# Substitutions in a nanobody against a Bacteroidales HU protein

The target is an HU family DNA-binding protein from Bacteroidales.

Target sequence: MDNRTFIDKIAEKTGRSREEISDLTESLGVIVAEAIKDGDIVAIPSVGTFEPKLRAERITIHPSSGKKMLIPPKLTINFKPSSLLKQKIR

Starting nanobody, numbered sequentially along its chain: QVQLQESGGGLVQAGGSLRLSCAVSGISDYVHLMYWYRQAPGKQRELVAIILGSKYLRYADSAKGRFTISRDNTKNTVYLQMDNLKPEDTAVYYCNADIDGTHYWGQGTQVTVSS

A model of the two together, with the target as the first chain:
Amino acid sequence: MDNRTFIDKIAEKTGRSREEISDLTESLGVIVAEAIKDGDIVAIPSVGTFEPKLRAERITIHPSSGKKMLIPPKLTINFKPSSLLKQKIR
Amino acid sequence: QVQLQESGGGLVQAGGSLRLSCAVSGISDYVHLMYWYRQAPGKQRELVAIILGSKYLRYADSAKGRFTISRDNTKNTVYLQMDNLKPEDTAVYYCNADIDGTHYWGQGTQVTVSS
């Protein structure tokens, strides 16, 4: 399912315009990104929870020099589906 | 150019306290992700604490319950409050900022804990 079809389905189910639904889904992405950068979570009961996740730092061996290298943590986004969503697919 | 400056290190007796500061200059944007690391003589540099935004704080096991990371929300400055210091905490302490996936390091501040 591409983005156009997804927007069309929401517009049809809600009786709202495609433009209105597109603007709302863009705003969702902006709000989630802002929350993650603040170290916060976004919980959507019928969908799930977005949360920040920092991959642990690692020490690796540089293949050419043999010296230890520190690889710092990396910020990623983790998604946990809600119980409500899981029930709907059963 | 982005620059990080640590301060607040020094010599303290065991059981004492220090507060480290790290100021970021050369950037006007809010720096969301900042760290404290330390490196003792002959050892690997190790993570001490993480702050992401205003709500995400994490600590290494060696720091939990004794160290507190915090920040000034009005500027790109991070702090490390270190309480109940032990000789094992003796190290150069470095701050690090992750700006768009690039890590910037300060020059470090020496913390020495005498027994």
């Amino acid at each position: 399912m591409d983005n156009r079809t997804f927007i069309d389905k929401i517009a049809e189910k809600t009786g709202r315009s495609r433009e209105e639904i597109s603007d709302l889904t863009e705003s969702l992405g902006v709000i989630v990104a802002e929350a993650i950068k603040d170290g916060d979570i976004v919980a959507i009961p019928s969908v799930g929870t977005f949360e920040p996740k920092l991959r642990a730092e690692r020490i690796t061996i540089h293949p050419s020099s043999g010296k230890k290298m520190l690889i710092p943590p990396k910020l990623t986004i983790n998604f946990k589906p809600s119980s409500l969503l899981k029930q709907k697919i059963r | 150019q982005v620059q990080l400056q640590e301060s607040g290190g020094g010599l303290v007796q065991a059981g004492g306290s220090l507060r480290l500061s790290c100021a970021v200059s050369g950037i006007s944007d809010y720096v969301h992700l900042m760290y404290w690391y330390r490196q003792a003589p002959g050892k690997q540099r190790e993570l001490v604490a993480i702050i992401l935004g205003s709500k995400y704080l994490r600590y290494a096991d060696s720091a939990k319950g004794r160290f507190t990371i915090s920040r000034d929300n009005t500027k790109n400055t991070v702090y490390l409050q270190m309480d109940n210091l032990k000789p094992e905490d003796t190290a150069v302490y470095y701050c690090n900022a992750d700006i768009d996936g690039t890590h910037y390091w300060g020059q470090g501040t020496q913390v020495t804990v005498s027994s």

All structures and binding outcomes below are computed, and none has been measured.

Design 1. The starting nanobody is the first template, and its Tyr56 changes to Leu. In the CDR2 loop, the tyrosine rests against target Gly39 and Leu54. In the prediction, the substitution appears to boost binding. Leu56 keeps the Gly39 contact and trades target Leu54 for Pro52, while binder Lys55 also comes against Gly39. The smaller side chain may let the loop settle closer. This design becomes the template.

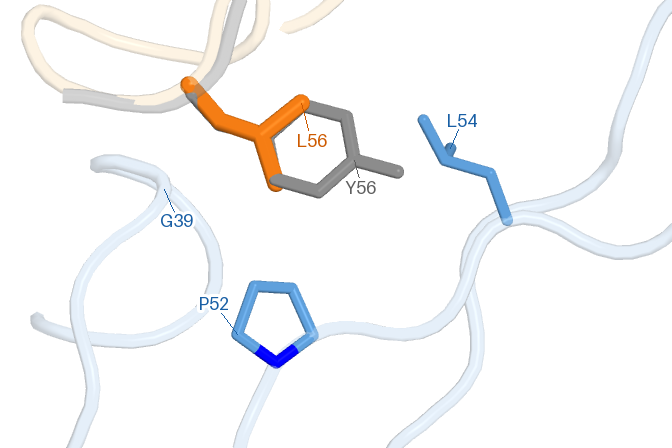
Tyr56 to Leu, with the old side chain in gray, the new one in orange, and target Gly39, Pro52 and Leu54 in blue. The close-ups each come from a single predicted structure, whose polar contacts are dashed; the discussion ignores those that don't recur across predictions.

Design 2. Leu33 changes to Phe in CDR1, and Leu52 to Lys in CDR2. Leu33 touches target Leu54, and Leu52 sits among target Lys37, Gly39, Pro52 and Leu75. The variant is modelled as a severely compromised binder relative to the template. No reliable bound arrangement emerges. A charge may suit the largely nonpolar surroundings of binder position 52 poorly, but either substitution could be responsible.

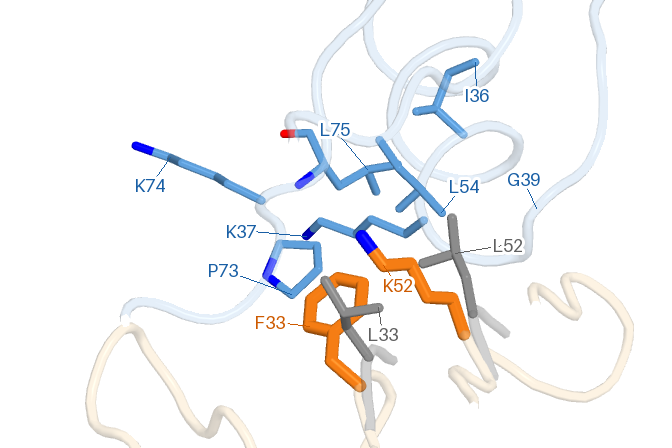
Leu33 to Phe and Leu52 to Lys, with target Lys37, Gly39, Leu54 and Leu75.

Design 3. His32 changes to Lys in CDR1, and Ser54 to Arg in CDR2. His32 lies against target Lys37 and hydrogen-bonds to its backbone, while Ser54 bonds to target Asp38 through both backbone and side chain. Predicted binding deteriorates versus the template. Arg54 replaces the side-chain hydrogen bond with a salt bridge to Asp38. Lys32 still touches Lys37, but neither it nor binder Gly53 bonds to that residue's backbone. These losses may outweigh the new charge pair.

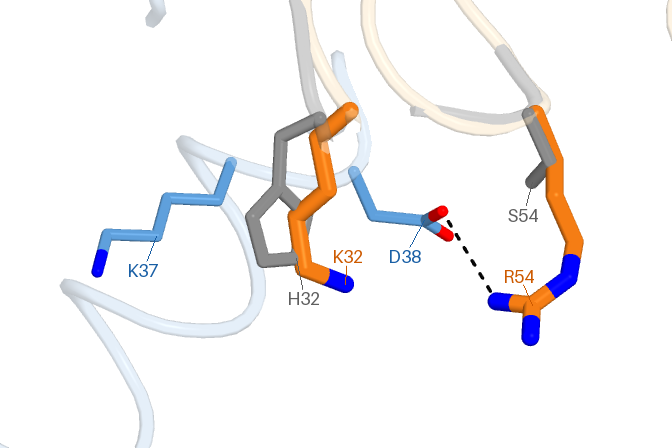
His32 to Lys and Ser54 to Arg, with target Lys37 and Asp38.

Design 4. His32 changes to Ser, and Lys55 to Arg in CDR2. His32 bonds to the backbone of target Lys37, while Lys55 lies along target Asp38, Gly39 and Asp40 and forms a salt bridge with Asp40. With these substitutions, the computed association seems to improve. Ser32 touches Lys37 without the hydrogen bond, and Arg55 pairs with both aspartates. Its broad guanidinium group plausibly suits this acidic patch, although the two effects are not separated. Both substitutions enter the template.

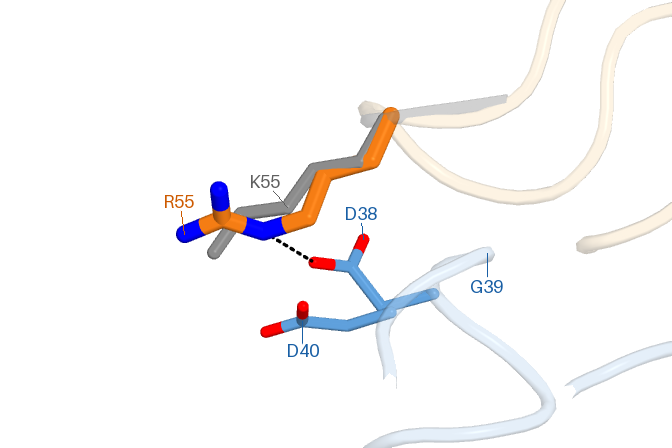
Lys55 to Arg, with target Asp38, Gly39 and Asp40.

Design 5. Leu52 changes to Phe. The leucine nestles among target Lys37, Gly39, Pro52 and Leu75. According to the model, the substitution appears to compromise binding severely. The nanobody cannot be placed with confidence, so the new contacts are unknown. Since phenylalanine is also nonpolar, side-chain shape probably matters at this site.

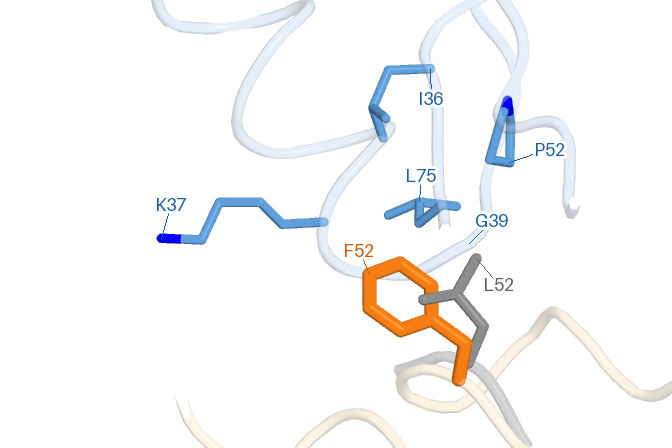
Leu52 to Phe, with target Ile36, Lys37, Gly39, Pro52 and Leu75.

Design 6. Leu52 changes to Pro, replacing the same contacts with target Lys37, Gly39, Pro52 and Leu75. This variant behaves in the prediction as a much poorer binder than the template. Again there is no dependable bound structure. Proline has less reach than leucine and restricts the backbone, so it may leave the site unfilled or distort CDR2.

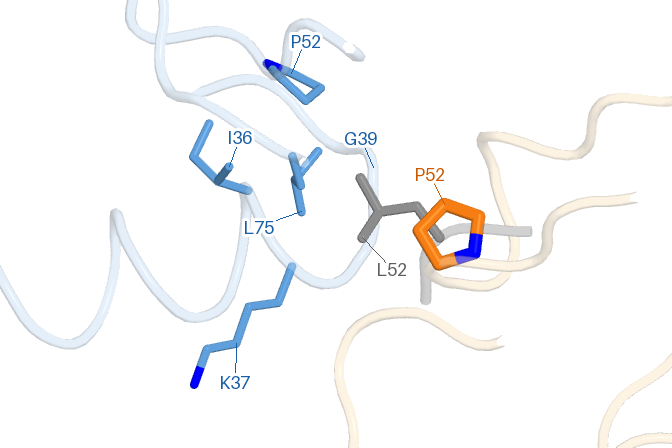
Leu52 to Pro, with target Ile36, Lys37, Gly39, Pro52 and Leu75.

Design 7. Tyr35 changes to Arg in CDR1. The tyrosine lies against target Pro72 and Pro73 and hydrogen-bonds to the Pro73 backbone. Computed binding deteriorates sharply versus the template. Arg35 keeps that bond and the Pro72 contact but no longer packs against Pro73, and binder Gly53 loses its backbone bond to target Lys37. An aromatic ring likely covers the two prolines better than a flexible, charged chain.

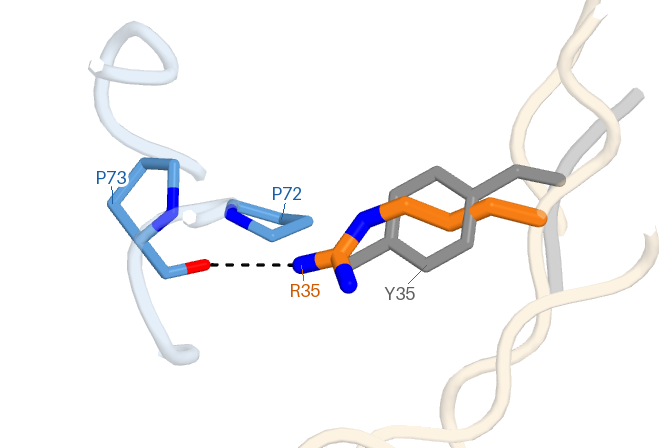
Tyr35 to Arg, with target Pro72 and Pro73.

Design 8. Tyr35 changes to Pro, and Asn96 to Glu in CDR3. Tyr35 covers target Pro72 and Pro73, whereas Asn96 only grazes Pro72. With this pair, the modelled association seems to deteriorate greatly. Glu96 reaches Pro72, but Pro35 makes no lasting contact, and binder Leu52 and Leu56 each lose a packing partner. Removal of the tyrosine's ring and hydrogen bond is a likely contributor, in line with design 7.

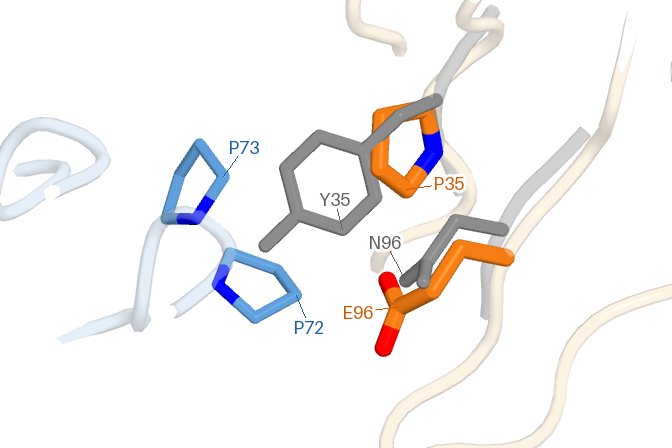
Tyr35 to Pro and Asn96 to Glu, with target Pro72 and Pro73.

Design 9. Ile50 changes to Glu and Ser54 to Asn, both in CDR2. Ile50 contacts target Leu54 and Pro73, and Ser54 hydrogen-bonds to target Asp38. As computed, the substitutions appear to compromise binding heavily. The model settles on no trustworthy placement. Burying a carboxylate against leucine and proline could be costly, though this design alone cannot assign the loss to either substitution.

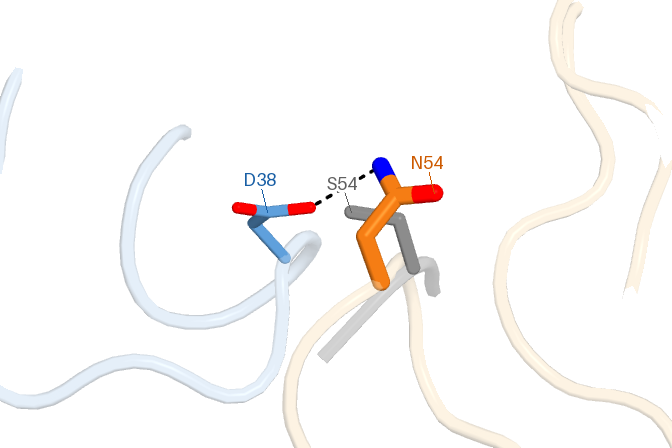
Ser54 to Asn, with target Asp38.

Design 10. Arg55 changes to Thr, and Asn96 to Leu. Arg55 pairs with target Asp38 and Asp40, while Asn96 brushes target Pro72. The variant is predicted to be a weaker binder than the template. Leu96 packs against Pro72, but Thr55 keeps only a glancing contact with target Gly39. Both salt bridges disappear, along with the backbone bonds from binder positions 53 and 55. The added nonpolar contact apparently cannot compensate.

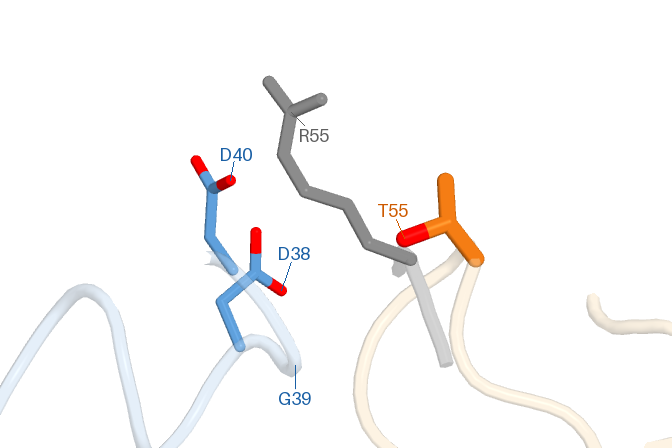
Arg55 to Thr, with target Asp38, Gly39 and Asp40.

Design 11. Ser32 changes to Gly, and Arg55 to Tyr. Ser32 touches target Lys37, and Arg55 bridges target Asp38 and Asp40. Predicted binding falls far below that of the template. Tyr55 preserves the packing and backbone bond but forms no salt bridges, Gly32 has no steady contact, and binder Gly53 loses its bond to Lys37. The missing charge and a more flexible CDR1 may both contribute.

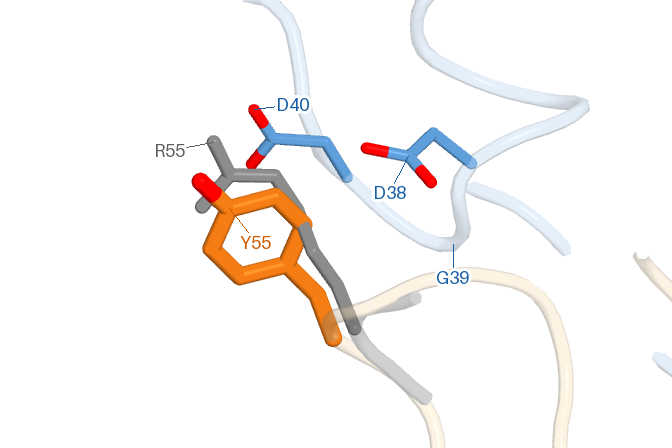
Arg55 to Tyr, with target Asp38, Gly39 and Asp40.

Design 12. Tyr30 changes to Arg in CDR1, and Ile50 to Phe. Tyr30 scarcely reaches target Asp38, while Ile50 contacts target Leu54 and Pro73. With both in place, the predicted association seems to deteriorate markedly. Arg30 gains a salt bridge with Asp38, and Phe50 keeps Leu54 but loses Pro73. The ring may fit less well than the branched isoleucine, although its effect is not isolated.

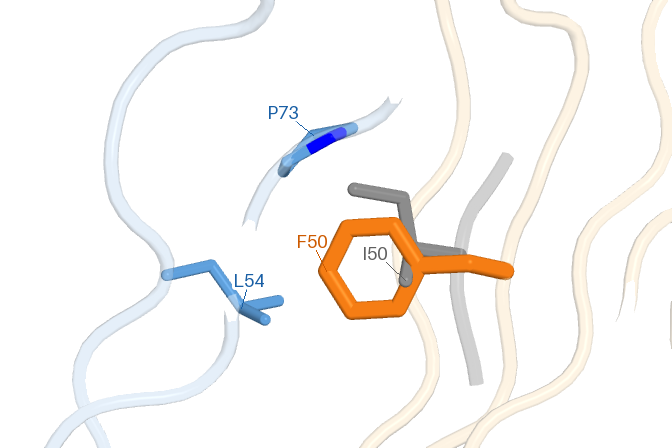
Ile50 to Phe, with target Leu54 and Pro73.

Design 13. Ser54 changes to Asn, and His103 to Asn in CDR3. Ser54 hydrogen-bonds to target Asp38, and His103 rests on target Pro72. In the model, the pair appears to boost binding. Both asparagines preserve those interactions, and Asn103 adds a hydrogen bond to target Lys74. That lysine also gains a salt bridge with binder Asp98 and a bond to the backbone of binder Gly101. This network may explain the gain, though neither substitution is tested alone. Tolerance of Asn54 also points to Glu50 as the likelier problem in design 9. Both asparagines enter the template.

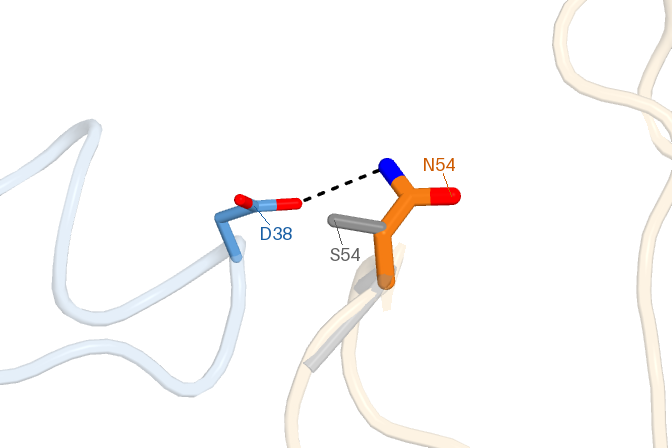
Ser54 to Asn, with target Asp38.

Design 14. Leu33 changes to Trp, and Leu56 to Gln. Leu33 contacts target Leu54, and Leu56 contacts target Gly39 and Pro52. The variant is computed to be a far weaker binder than the template. Trp33 lies against target Lys74 and Leu75 instead, and Gln56 has no stable contact. Binder Ile50 leaves target Leu54, and binder Leu52 leaves Gly39. The bulky indole may displace the nanobody, with the polar glutamine adding to the loss.

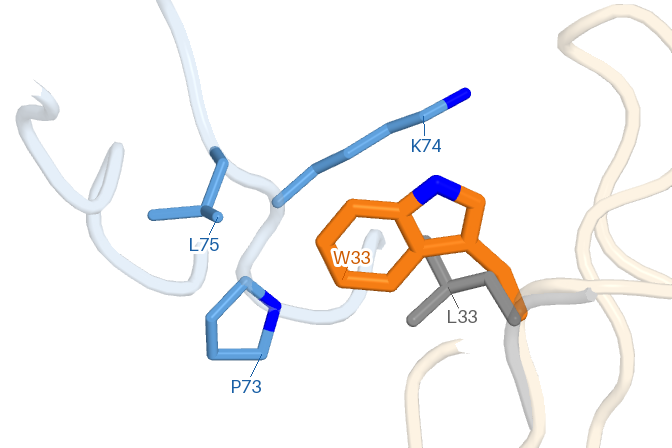
Leu33 to Trp, with the old binder superimposed on the new pose beside target Pro73, Lys74 and Leu75.

Design 15. Ile50 changes to Trp, and Asn103 to Met. Ile50 touches target Leu54 and Pro73, while Asn103 touches target Pro72 and bonds to Lys74. Modelled binding deteriorates steeply versus the template. Both new residues keep these neighbors, but target Lys74 loses its hydrogen bonds to binder positions 101 and 103, and binder Leu56 leaves target Gly39 and Pro52. Crowding by tryptophan and a weakened polar network are both plausible causes.

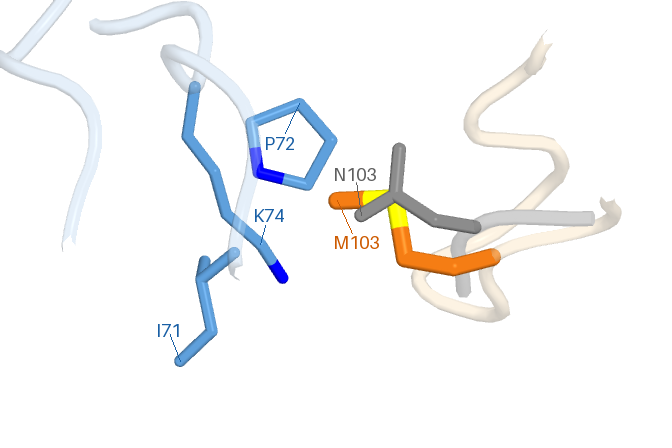
Asn103 to Met, with target Ile71, Pro72 and Lys74.

Design 16. Leu33, which lies against target Leu54, changes to Glu. With this substitution, the computed association seems to weaken greatly. Glu33 touches target Leu75 instead, and binder Tyr35, Tyr37 and Leu47 lose packing on the target's Pro72 and Pro73 segment. A charge probably suits this nonpolar surface poorly and shifts the surrounding interface.

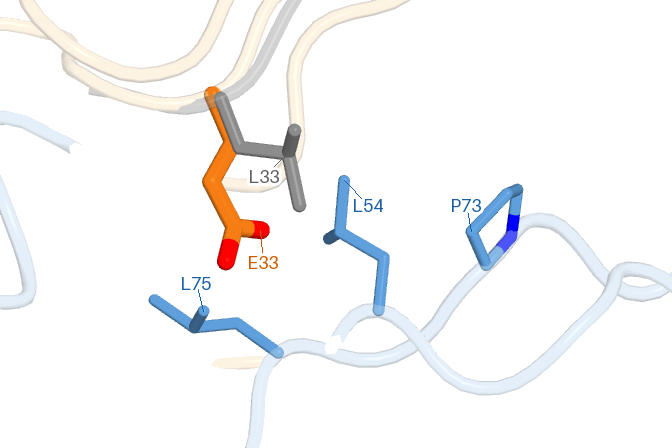
Leu33 to Glu, with target Leu54, Pro73 and Leu75.

Design 17. Asn103 changes to Glu. The asparagine rests on target Pro72 and hydrogen-bonds to target Lys74. By the prediction, the substitution appears to compromise binding. Glu103 keeps Pro72 and forms a salt bridge with Lys74, so the contacts do not explain the decline. One possibility is that, with binder Asp98 already paired to this lysine, another carboxylate does not repay the cost of shedding water.

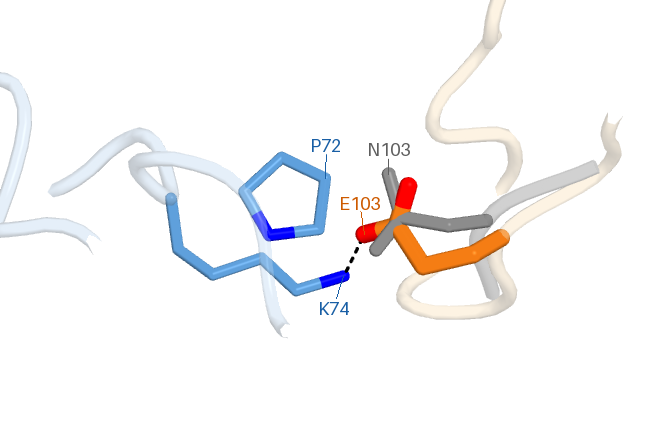
Asn103 to Glu, with target Pro72 and Lys74.

Design 18. Leu52 changes to Trp, and Asn103 to Asp. Leu52 sits among target Lys37, Gly39, Pro52 and Leu75, and Asn103 engages target Pro72 and Lys74. The variant is modelled as a greatly compromised binder. No credible complex is obtained. Tryptophan is probably too large for the leucine's site, and an acid at binder position 103 may add a penalty, as in design 17.

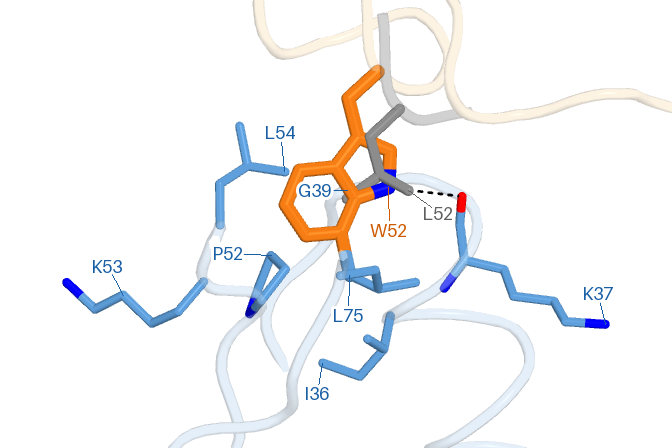
Leu52 to Trp, with target Lys37, Gly39, Pro52, Leu54 and Leu75.

Design 19. Leu52 changes to Phe, and Thr102 to Tyr in CDR3. Leu52 contacts target Lys37, Gly39, Pro52 and Leu75, while Thr102 only skims target Lys74. Predicted binding deteriorates severely versus the template. Phe52 retains the leucine's partners, and Tyr102 makes no persistent contact. However, binder Gly53 loses its backbone bond to Lys37, and binder Leu33 leaves target Leu54. Together with design 5, this suggests that the ring fits only by disturbing its neighbors.

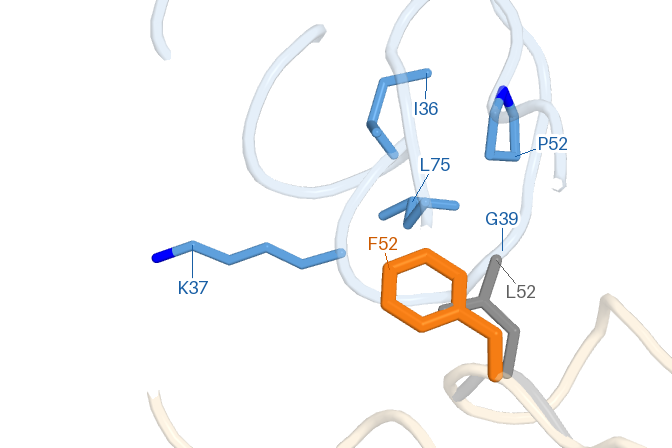
Leu52 to Phe, with target Ile36, Lys37, Gly39, Pro52 and Leu75.

The best design overall is design 13, which carries His32 to Ser, Ser54 to Asn, Lys55 to Arg, Tyr56 to Leu and His103 to Asn. It is predicted to bind far better than the starting nanobody, and its interface is modelled with confidence.

Final sequence: QVQLQESGGGLVQAGGSLRLSCAVSGISDYVSLMYWYRQAPGKQRELVAIILGNRLLRYADSAKGRFTISRDNTKNTVYLQMDNLKPEDTAVYYCNADIDGTNYWGQGTQVTVSS

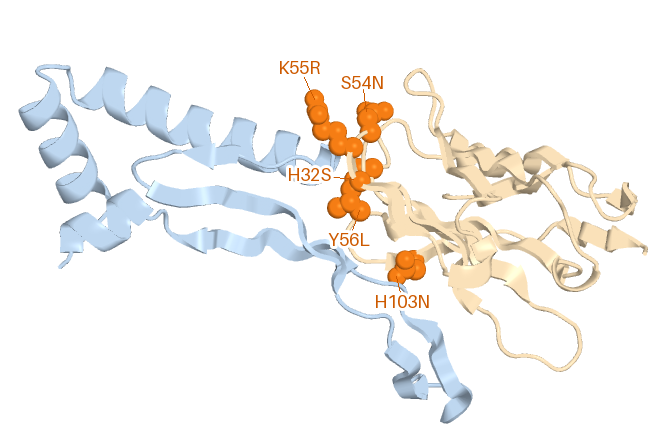
The final complex, with the target in pale blue, the binder in pale orange, and side chains that differ from the start as orange spheres.

The predictions favor a binder with medium-sized aliphatic side chains at the center of the interface. Binder Leu52 fits among target Lys37, Gly39, Pro52 and Leu75, with binder Leu56 alongside, while binder Leu33 and Ile50 cover target Leu54. Binder Tyr35 supplies a ring and a hydrogen bond at target Pro72 and Pro73. In the binder framework, Tyr37, Arg45 and Trp105 contact target Leu70, and Tyr37 bonds to target Glu57, although no substitution tests these positions.

Around this center, the predictions favor specific polar partners. Binder Arg55 pairs with target Asp38 and Asp40, and the backbone of binder residues 53 to 55 bonds to target Lys37 and Asp38. A small polar residue, Ser or Asn, suits binder position 54. Neutral Asn103 joins binder Asp98 and Gly101 around target Lys74.

The predictions disfavor designs with charged or aromatic residues at binder positions 33, 50 and 52, proline at 52, or replacements for Tyr35 or Arg55, although much of this evidence comes from paired substitutions. They also disfavor an acid at position 103. A new salt bridge does not by itself ensure better predicted binding, and every design that loses the backbone bond between binder Gly53 and target Lys37 fares worse in the model.